# Mutating an antibody Fv against a Bifidobacterium boum protein

The target is the S-layer homology domain-containing protein of Bifidobacterium boum, or possibly one domain of it.

Target sequence: GSYSFRGMDPVRRQDMAAFLRREATLMGVPGAASWKPSDKDWKRFRDVSRDTPHAEDVLWLAHANVSTGYADGTFGGMLPVYRQDMAAFLHRLDGLKK

Starting Fv: VH: QVQLQESGPGLVKPSETLSLTCTVSGGSISSSRGAWGWIRQPPGKGLEWIGSILGGGFTYYNPSLKSRVTISVDTSKNQFSLKMNSMTAADTAVYYCARIVLIERLSPSDKASDYIDYWGQGTLVTVSS VL: QSALTQPPSVSGAPGQRVAISCTGSSADTIARSDVHWYQQLPRTAPKLLIYGNNKRPSGVPDRFSGSQSGTSASLVITGLQPEDEADYFCQSLDTKNFVRVFGTGTKVTVL

Folding the sequences together gives this model.
Amino acid sequence: GSYSFRGMDPVRRQDMAAFLRREATLMGVPGAASWKPSDKDWKRFRDVSRDTPHAEDVLWLAHANVSTGYADGTFGGMLPVYRQDMAAFLHRLDGLKK
Amino acid sequence: QVQLQESGPGLVKPSETLSLTCTVSGGSISSSRGAWGWIRQPPGKGLEWIGSILGGGFTYYNPSLKSRVTISVDTSKNQFSLKMNSMTAADTAVYYCARIVLIERLSPSDKASDYIDYWGQGTLVTVSS
Amino acid sequence: QSALTQPPSVSGAPGQRVAISCTGSSADTIARSDVHWYQQLPRTAPKLLIYGNNKRPSGVPDRFSGSQSGTSASLVITGLQPEDEADYFCQSLDTKNFVRVFGTGTKVTVL
């Protein structure tokens, strides 16, 4: 079914990553569905491990430069994302087409 | 408006464990985009960052203190805590809890810009036999 | 570990201008991370005064201003007032070790 952000409670940044990667796949962004993290990618964030929910999607988001994380080396996967943040991320995602 | 209040004992014996709690009001730890931190200040001296915790439980500590420090969060009570074991006289200080505003960089070349926007009032902890 | 050096004290008469420097010992702090300033009035907790090198939070008077260049930052107080007598600390991030680092502190005395 359709997914709407209007009226929703804040989502977590790790869940945002899964959502944005799904949207990128539907939009035809090259390689979004098939990309796999390298060993280097798994060291990108201090708070992301193979046990992190949606970890590969988080790493894809950073690989695609849609979300670069925080300066302390964290992604902050449990931190909230609000509607206007999501809109900014979707705008960056749209820029990846072609 | 967010307010932070430290609580815990003011006196700790050498080699024992300090346990402090910070109660957050006027905002929610679980819904904040911040990190929650502990800073200390020995009497008449400067400030030292101890460590911080994100709302989801990820912790990061000052490497000089990492072996002795645990920070945890209790979202049901809207509190976060500091435990510091093996206390010595050098650990006598005012201990502050704090909220750290996390700033996502928009490009890889952007400078780090995280800052503390709210401090607790502080609690003096004296380490003495 | 990295340090941020500040003068131990500065003084000025009411209405005068004082400046407080904050200097990093390496390129891993001020050159790569913004500087923030905190005011600590006697027997109180620090309070955010300037963030992001030069931004004032709501309620901080415009007589407080900050700047950054290279490995140095500066806090300037114009129109110095008796209530400005306090300790002032800069703060940055050591981007090599990911440690939040505070300056050595400056006591401002109003004459």

All structures and binding effects here are computed rather than measured, so read them as predictions.

## The CDR3 loops and the heavy chain's CDR1

Mutating H:glycine 34 to tyrosine and L:leucine 93 to arginine is expected to lower affinity. (H: and L: mark the binder's heavy and light chains, each numbered sequentially; target residues have no prefix.) Originally, H:Gly34 grazes Leu79 and L:Leu93 rests against Ala71. The mutant cannot be placed reliably on the target, so contacts cannot tell us whether bulk or charge is responsible. The starting design remains the running best.

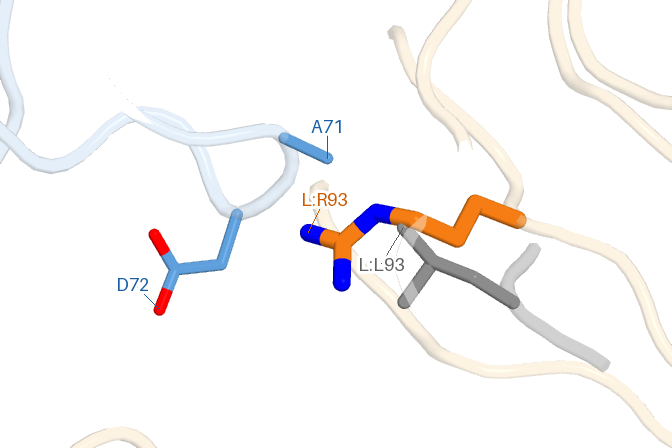
L:leucine 93 to arginine, with the old side chain gray, the new one orange, and target Ala71 and Asp72 blue. Only one of the repeated predictions is pictured each time, with dashes for its possible hydrogen bonds; the text follows the consensus of the predictions, so the two can differ.

Here's the takeaway for H:leucine 106 to tyrosine with L:leucine 93 to tyrosine: predicted binding improves. H:Leu106 only brushes Arg92, whereas H:Tyr106 lies against Ala88, Phe89 and Arg92 on a target helix, hydrogen bonding to Asp85 and, through its own backbone, to Arg92. L:Tyr93 covers both Ala71 and Asp72 and hydrogen bonds to their backbone. Both sites seem to suit a broad ring with a polar tip, though the two contributions cannot be separated. This design becomes the running best.

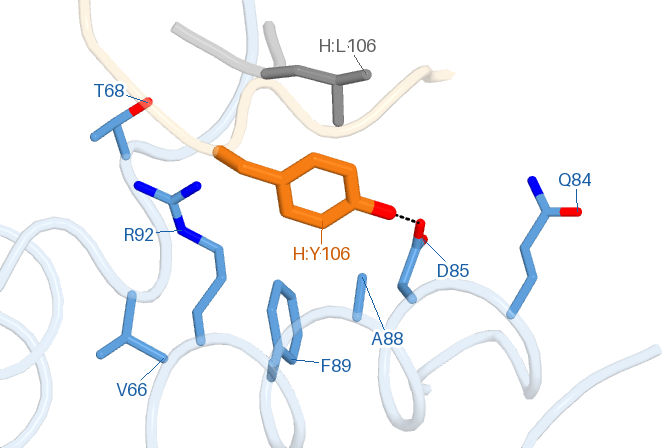
H:leucine 106 to tyrosine, with target Asp85, Ala88, Phe89 and Arg92.

## Around target Asp85

Following H:arginine 33 to serine, H:glycine 55 to aspartate, H:glutamate 104 to aspartate and H:tyrosine 106 to glutamate, modelled binding is sharply reduced. In the running best, H:Arg33 forms a salt bridge with Asp85, H:Glu104 forms one with Arg13, and H:Gly55 skims Leu79. No dependable complex emerges for the mutant. Removing a positive partner of Asp85 while putting an acid nearby is a plausible cause, but any of the four mutations could contribute. None is kept.

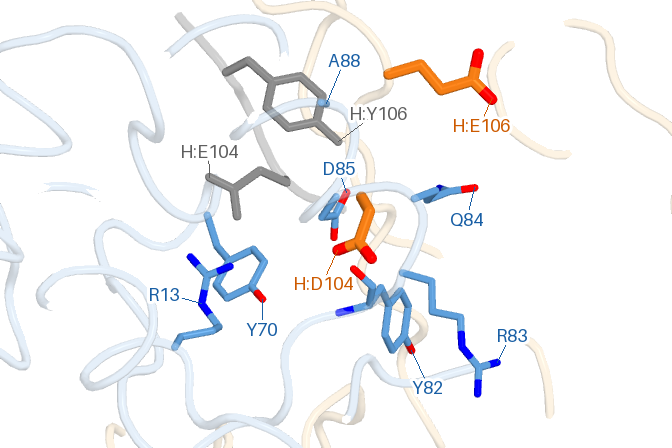
H:glutamate 104 to aspartate and H:tyrosine 106 to glutamate, overlaid on the earlier design's pose, with target Arg13, Tyr70, Asp85 and Ala88.

The next design changes H:glycine 34 to glutamate and H:glutamate 104 to glutamine. The predicted outcome for binding is essentially no change. H:Glu34 adds a hydrogen bond to Tyr82. H:Gln104 trades the Arg13 salt bridge for a hydrogen bond, keeps the bonds to Ser67 and the Gly69 backbone, and no longer holds a negative charge near Asp85. Gains and losses may cancel, and the running best stays.

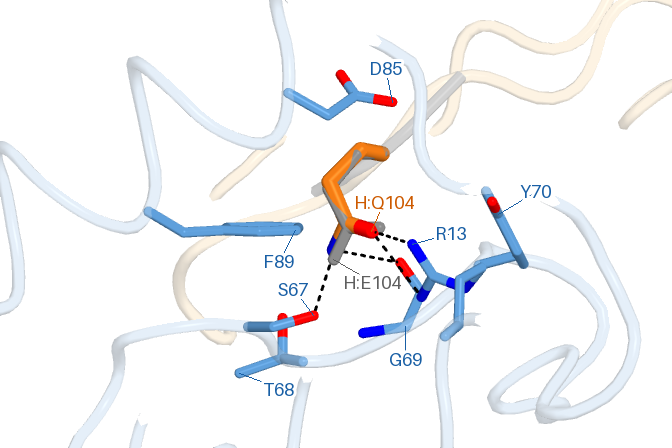
H:glutamate 104 to glutamine, with target Arg13, Ser67, Gly69 and Asp85.

Changing H:leucine 54 to threonine and H:tyrosine 106 to leucine is expected to lower affinity greatly. The mutations shorten a side chain that rests on Thr74 and remove the ring from the helix, and the model finds no convincing placement. The starting design does dock with H:Leu106, so that residue alone seems an incomplete explanation. Both mutations are dropped.

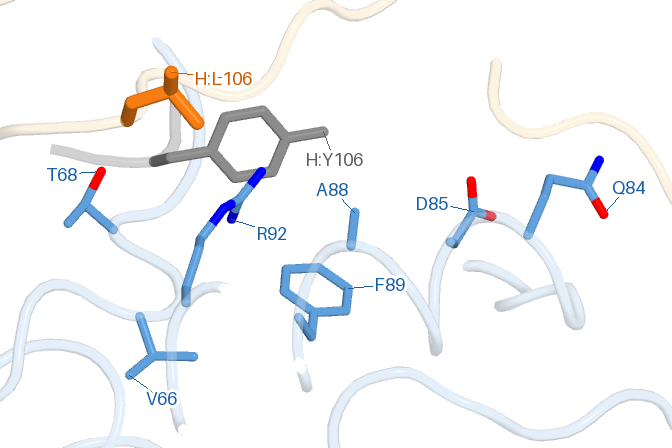
H:tyrosine 106 to leucine, with target Asp85, Ala88, Phe89 and Arg92.

For H:arginine 33 to lysine with H:tyrosine 106 to phenylalanine, the takeaway is that predicted binding holds about steady. H:Lys33 preserves the Asp85 salt bridge and the packing against Tyr82, although the Pro80 contact and a backbone hydrogen bond to Tyr82 go. H:Phe106 still covers Ala88 and Arg92, without the hydrogen bonds or the Phe89 contact. This suggests that a positive charge and an aromatic ring matter more than the exact residues. The running best is unchanged.

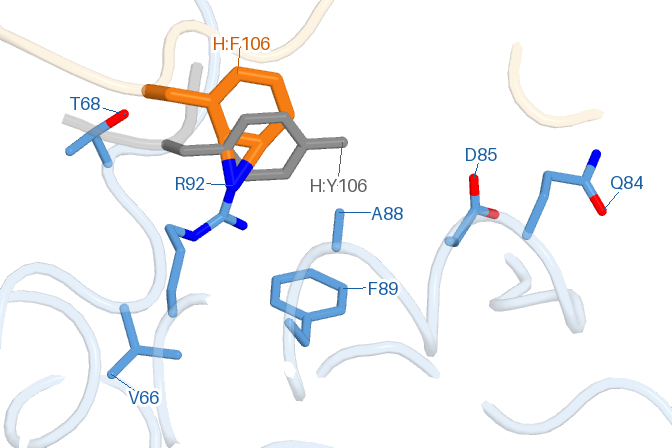
H:tyrosine 106 to phenylalanine, with target Asp85, Ala88, Phe89 and Arg92.

## Target Tyr82 and the Arg46 loop

After mutation of H:arginine 33 to leucine and H:phenylalanine 58 to aspartate, computed binding falls steeply. Leucine cannot pair with Asp85. Aspartate replaces a ring lying across Arg46, Asp47 and Thr74, where it might attract the arginine but repel Asp47. With no trustworthy pose, these explanations remain inferences. The design is set aside.

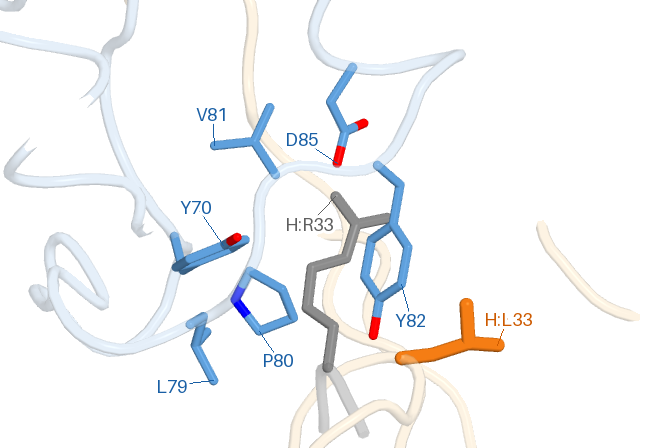
H:arginine 33 to leucine, with target Pro80, Tyr82 and Asp85.

Another design alters the same positions: H:arginine 33 to asparagine and H:phenylalanine 58 to tyrosine. The expected outcome is a decline in binding. H:Tyr58 touches the same three residues as phenylalanine. H:Asn33 holds on to Tyr82 but loses Pro80 and the Asp85 salt bridge. Since the lysine design also loses Pro80 without a clear cost, the missing charge is the likelier cause. Neither mutation is carried forward.

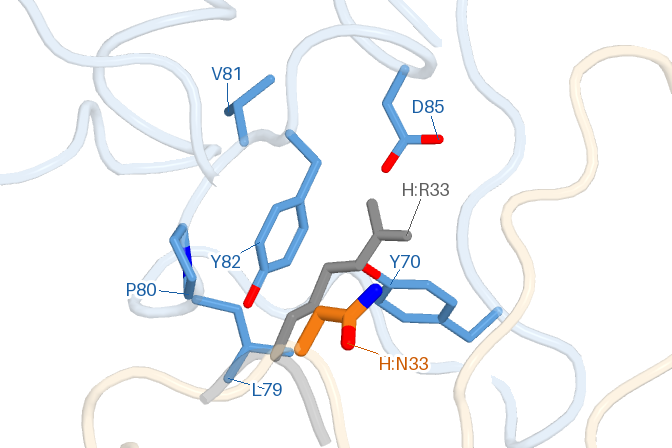
H:arginine 33 to asparagine, with target Pro80, Tyr82 and Asp85.

## The rim near target Leu79 and the helix face

Together, H:serine 32 to valine, H:glycine 55 to isoleucine, H:isoleucine 103 to valine and L:phenylalanine 98 to lysine are expected to raise affinity. The three heavy-chain positions make only glancing contacts before and after: H:Val32 now with Leu79, Pro80 and Tyr82, H:Ile55 with Met78 and Leu79, and H:Val103 with Tyr70. L:Lys98 gives up the phenylalanine's packing against Arg46 and Asp72 and finds no stable partner.

Elsewhere, Tyr70 gains packing from H:Arg33 and hydrogen bonds from H:Glu104 and H:Arg105, while contacts from H:Glu104 to Gly69 and from L:Tyr93 to Asp72 are lost. The benefit may be indirect, and no single mutation can claim it. All four enter the running best.

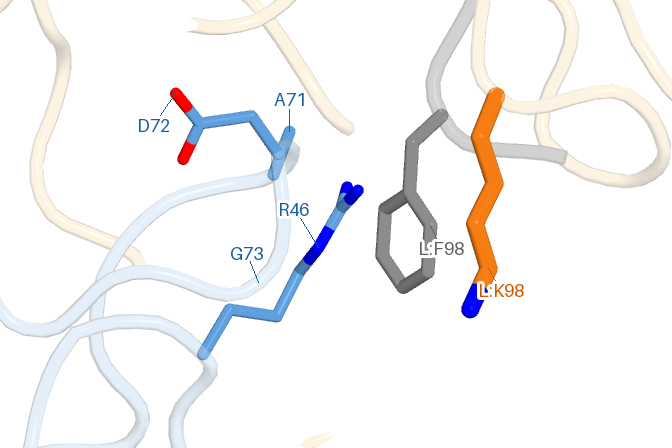
L:phenylalanine 98 to lysine, with target Arg46 and Asp72.

Here's the takeaway for H:valine 32 to serine, H:isoleucine 55 to glycine, H:valine 103 to isoleucine and H:tyrosine 106 to isoleucine: predicted binding deteriorates. H:Ile106 retains Arg92 but loses Ala88, Phe89 and the hydrogen bond to Asp85. Two of the new Tyr70 contacts also disappear. A branched aliphatic side chain probably covers the helix less well than a ring, although the three reversions cloud the comparison. The running best stands.

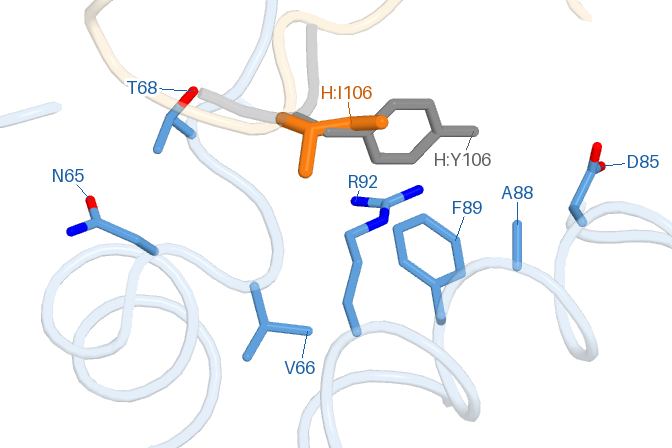
H:tyrosine 106 to isoleucine, with target Asp85, Ala88, Phe89 and Arg92.

Following H:serine 31 to histidine, H:arginine 33 to alanine, H:glycine 34 to glutamate and H:tyrosine 106 to glutamate, modelled binding is greatly reduced. H:Ser31 and H:Gly34 hardly engage the target, but H:Arg33 and H:Tyr106 both bond to Asp85. Replacing that pair while adding acids again leaves no reliable complex, perhaps through lost attraction and new repulsion together. The design is discarded.

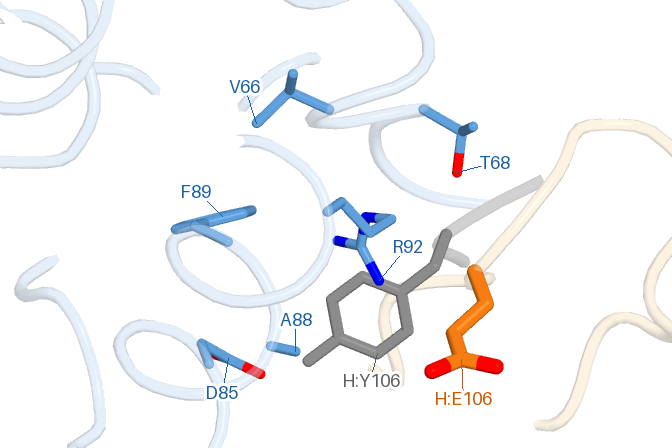
H:tyrosine 106 to glutamate, with target Asp85, Ala88, Phe89 and Arg92.

## The target's Asp72 loop and Arg92 helix

Four changes are made to the binder: H:serine 31 to alanine, H:leucine 54 to tyrosine, H:tyrosine 60 to glutamine and H:valine 103 to leucine. The predicted outcome is a decline in binding. H:Tyr54 adds hydrogen bonds to Asp72 and Thr74 and reaches Gly76 and Leu79. H:Gln60 replaces ring packing against Arg46 with hydrogen bonds to Arg46 and Asp72. H:Ala31 and H:Leu103 stay peripheral, and bonds to the backbone of Tyr70 and Ala71 are lost elsewhere.

New hydrogen bonds need not help, because polar groups must shed water to form them. That cost and the lost contacts may outweigh the gains here, and the running best is retained.

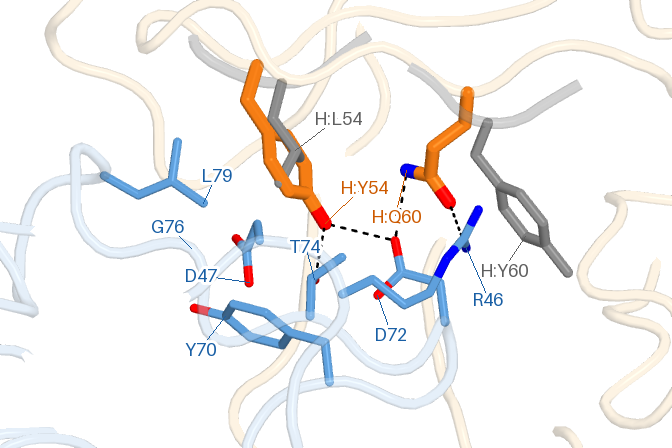
H:leucine 54 to tyrosine and H:tyrosine 60 to glutamine, with target Arg46, Asp72, Thr74 and Leu79.

Mutating H:isoleucine 55 to glycine and H:tyrosine 106 to isoleucine is expected to lower affinity substantially. H:Gly55 still skirts Met78 and Leu79, while H:Ile106 again keeps only Arg92, which points to the missing ring as a likely cause. The earlier design with these mutations plus H:Ser32 and H:Ile103 suffers less, a difference the contacts do not clearly explain. Neither mutation is kept.

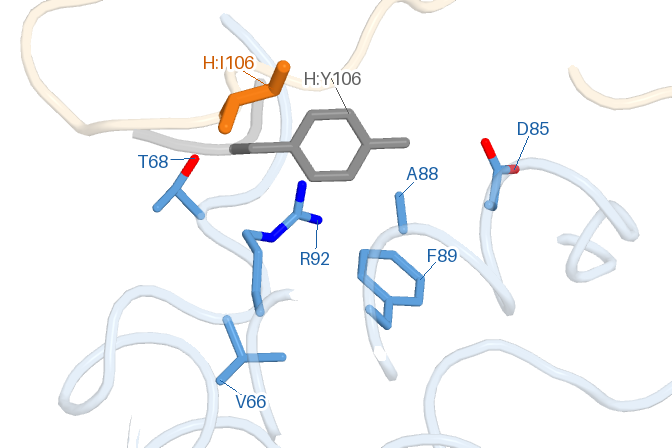
H:tyrosine 106 to isoleucine, with target Val66, Thr68, Asp85, Ala88, Phe89 and Arg92.

The takeaway for H:threonine 59 to alanine with H:aspartate 114 to isoleucine is that computed binding improves. Neither H:Thr59 nor H:Ala59 has a lasting target contact. H:Asp114 scarcely reaches Ala71, whereas H:Ile114 sits against Ala71 and Asp72. Asp72 also gains a hydrogen bond from H:Tyr60 and packing from L:Tyr93, though two hydrogen bonds to Tyr70 and the contact between H:Pro108 and Thr68 are lost. Swapping an acid for nonpolar surface beside Asp72 is the likeliest explanation, but an indirect effect of H:Ala59 is possible. Both join the running best.

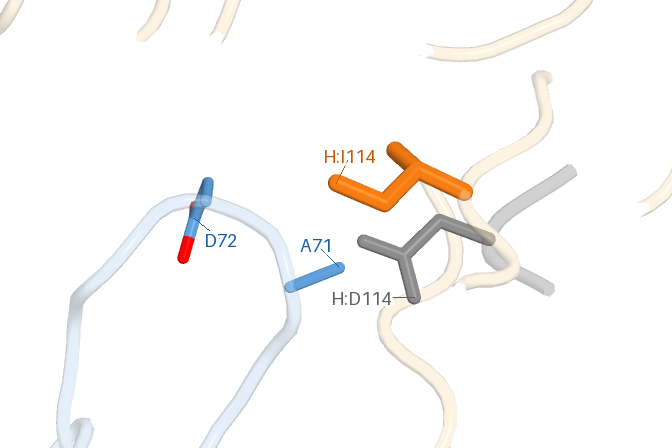
H:aspartate 114 to isoleucine, with target Ala71 and Asp72.

After mutation of H:tyrosine 60 to glutamate and H:leucine 102 to isoleucine, predicted binding is much weaker. H:Glu60 gains a salt bridge with Arg46, but puts a negative charge beside Asp72, where tyrosine offers packing and a hydrogen bond. H:Ile102 keeps the Tyr70 contact and adds Asp72. Elsewhere, H:Tyr106 loses its packing against Phe89, as does L:Tyr93 against Ala71. Repulsion and lost packing probably outweigh the salt bridge, and the running best stays as it is.

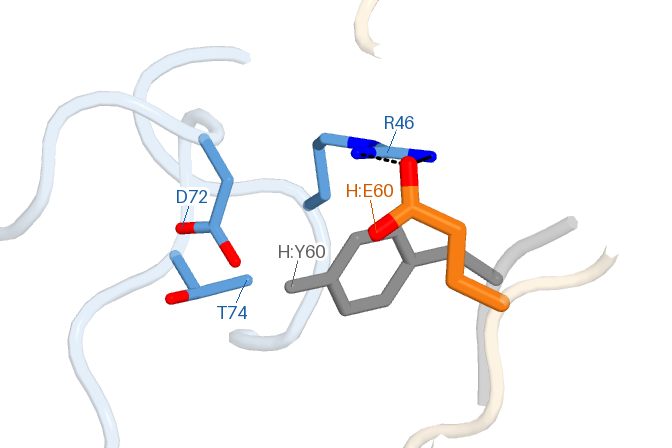
H:tyrosine 60 to glutamate, with target Arg46, Asp72 and Thr74.

## The whole interface

The best design overall is: VH: QVQLQESGPGLVKPSETLSLTCTVSGGSISSVRGAWGWIRQPPGKGLEWIGSILIGGFAYYNPSLKSRVTISVDTSKNQFSLKMNSMTAADTAVYYCARIVLVERYSPSDKASIYIDYWGQGTLVTVSS VL: QSALTQPPSVSGAPGQRVAISCTGSSADTIARSDVHWYQQLPRTAPKLLIYGNNKRPSGVPDRFSGSQSGTSASLVITGLQPEDEADYFCQSYDTKNKVRVFGTGTKVTVL

It differs from the start by H:Val32, H:Ile55, H:Ala59, H:Val103, H:Tyr106, H:Ile114, L:Tyr93 and L:Lys98. It is predicted to bind far better than the starting Fv, and its interface is modelled with confidence.

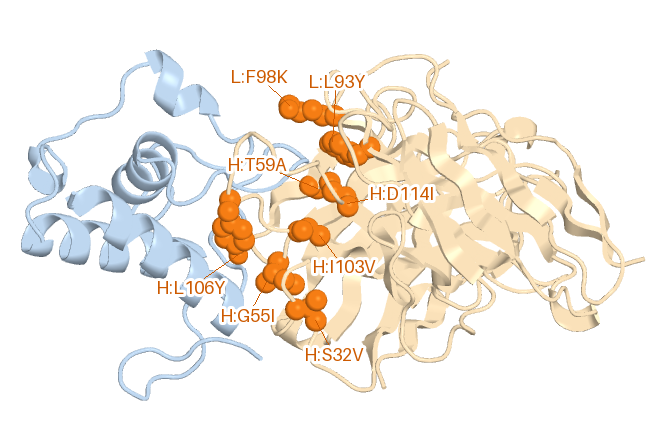
The final complex, with the target pale blue, the binder pale orange and side chains that differ from the start as orange spheres.

The predictions favor a positive side chain at H:33 to pair with Asp85 and lie against Tyr82, and an aromatic ring at H:106 to cover the helix around Ala88 and Arg92. Arginine with tyrosine serves, and lysine with phenylalanine does about as well. At H:104, glutamate or, in the one combination tried, glutamine reaches Arg13 and Ser67.

Along the target's loops, the favored design offers uncharged packing surfaces: L:Tyr93 and H:Ile114 against Ala71 and Asp72, the rings of H:Phe58 and H:Tyr60 against Arg46, and H:Leu54, H:Ile55 and H:Leu102 against Thr74, Leu79 and Tyr70 respectively.

The predictions disfavor designs that neutralize H:33, remove the ring at H:106, or put acids at H:58, H:60 or H:106, all near target aspartates. Because every design changes several residues at once, the preferences that recur, at H:33 and H:106, are the best supported.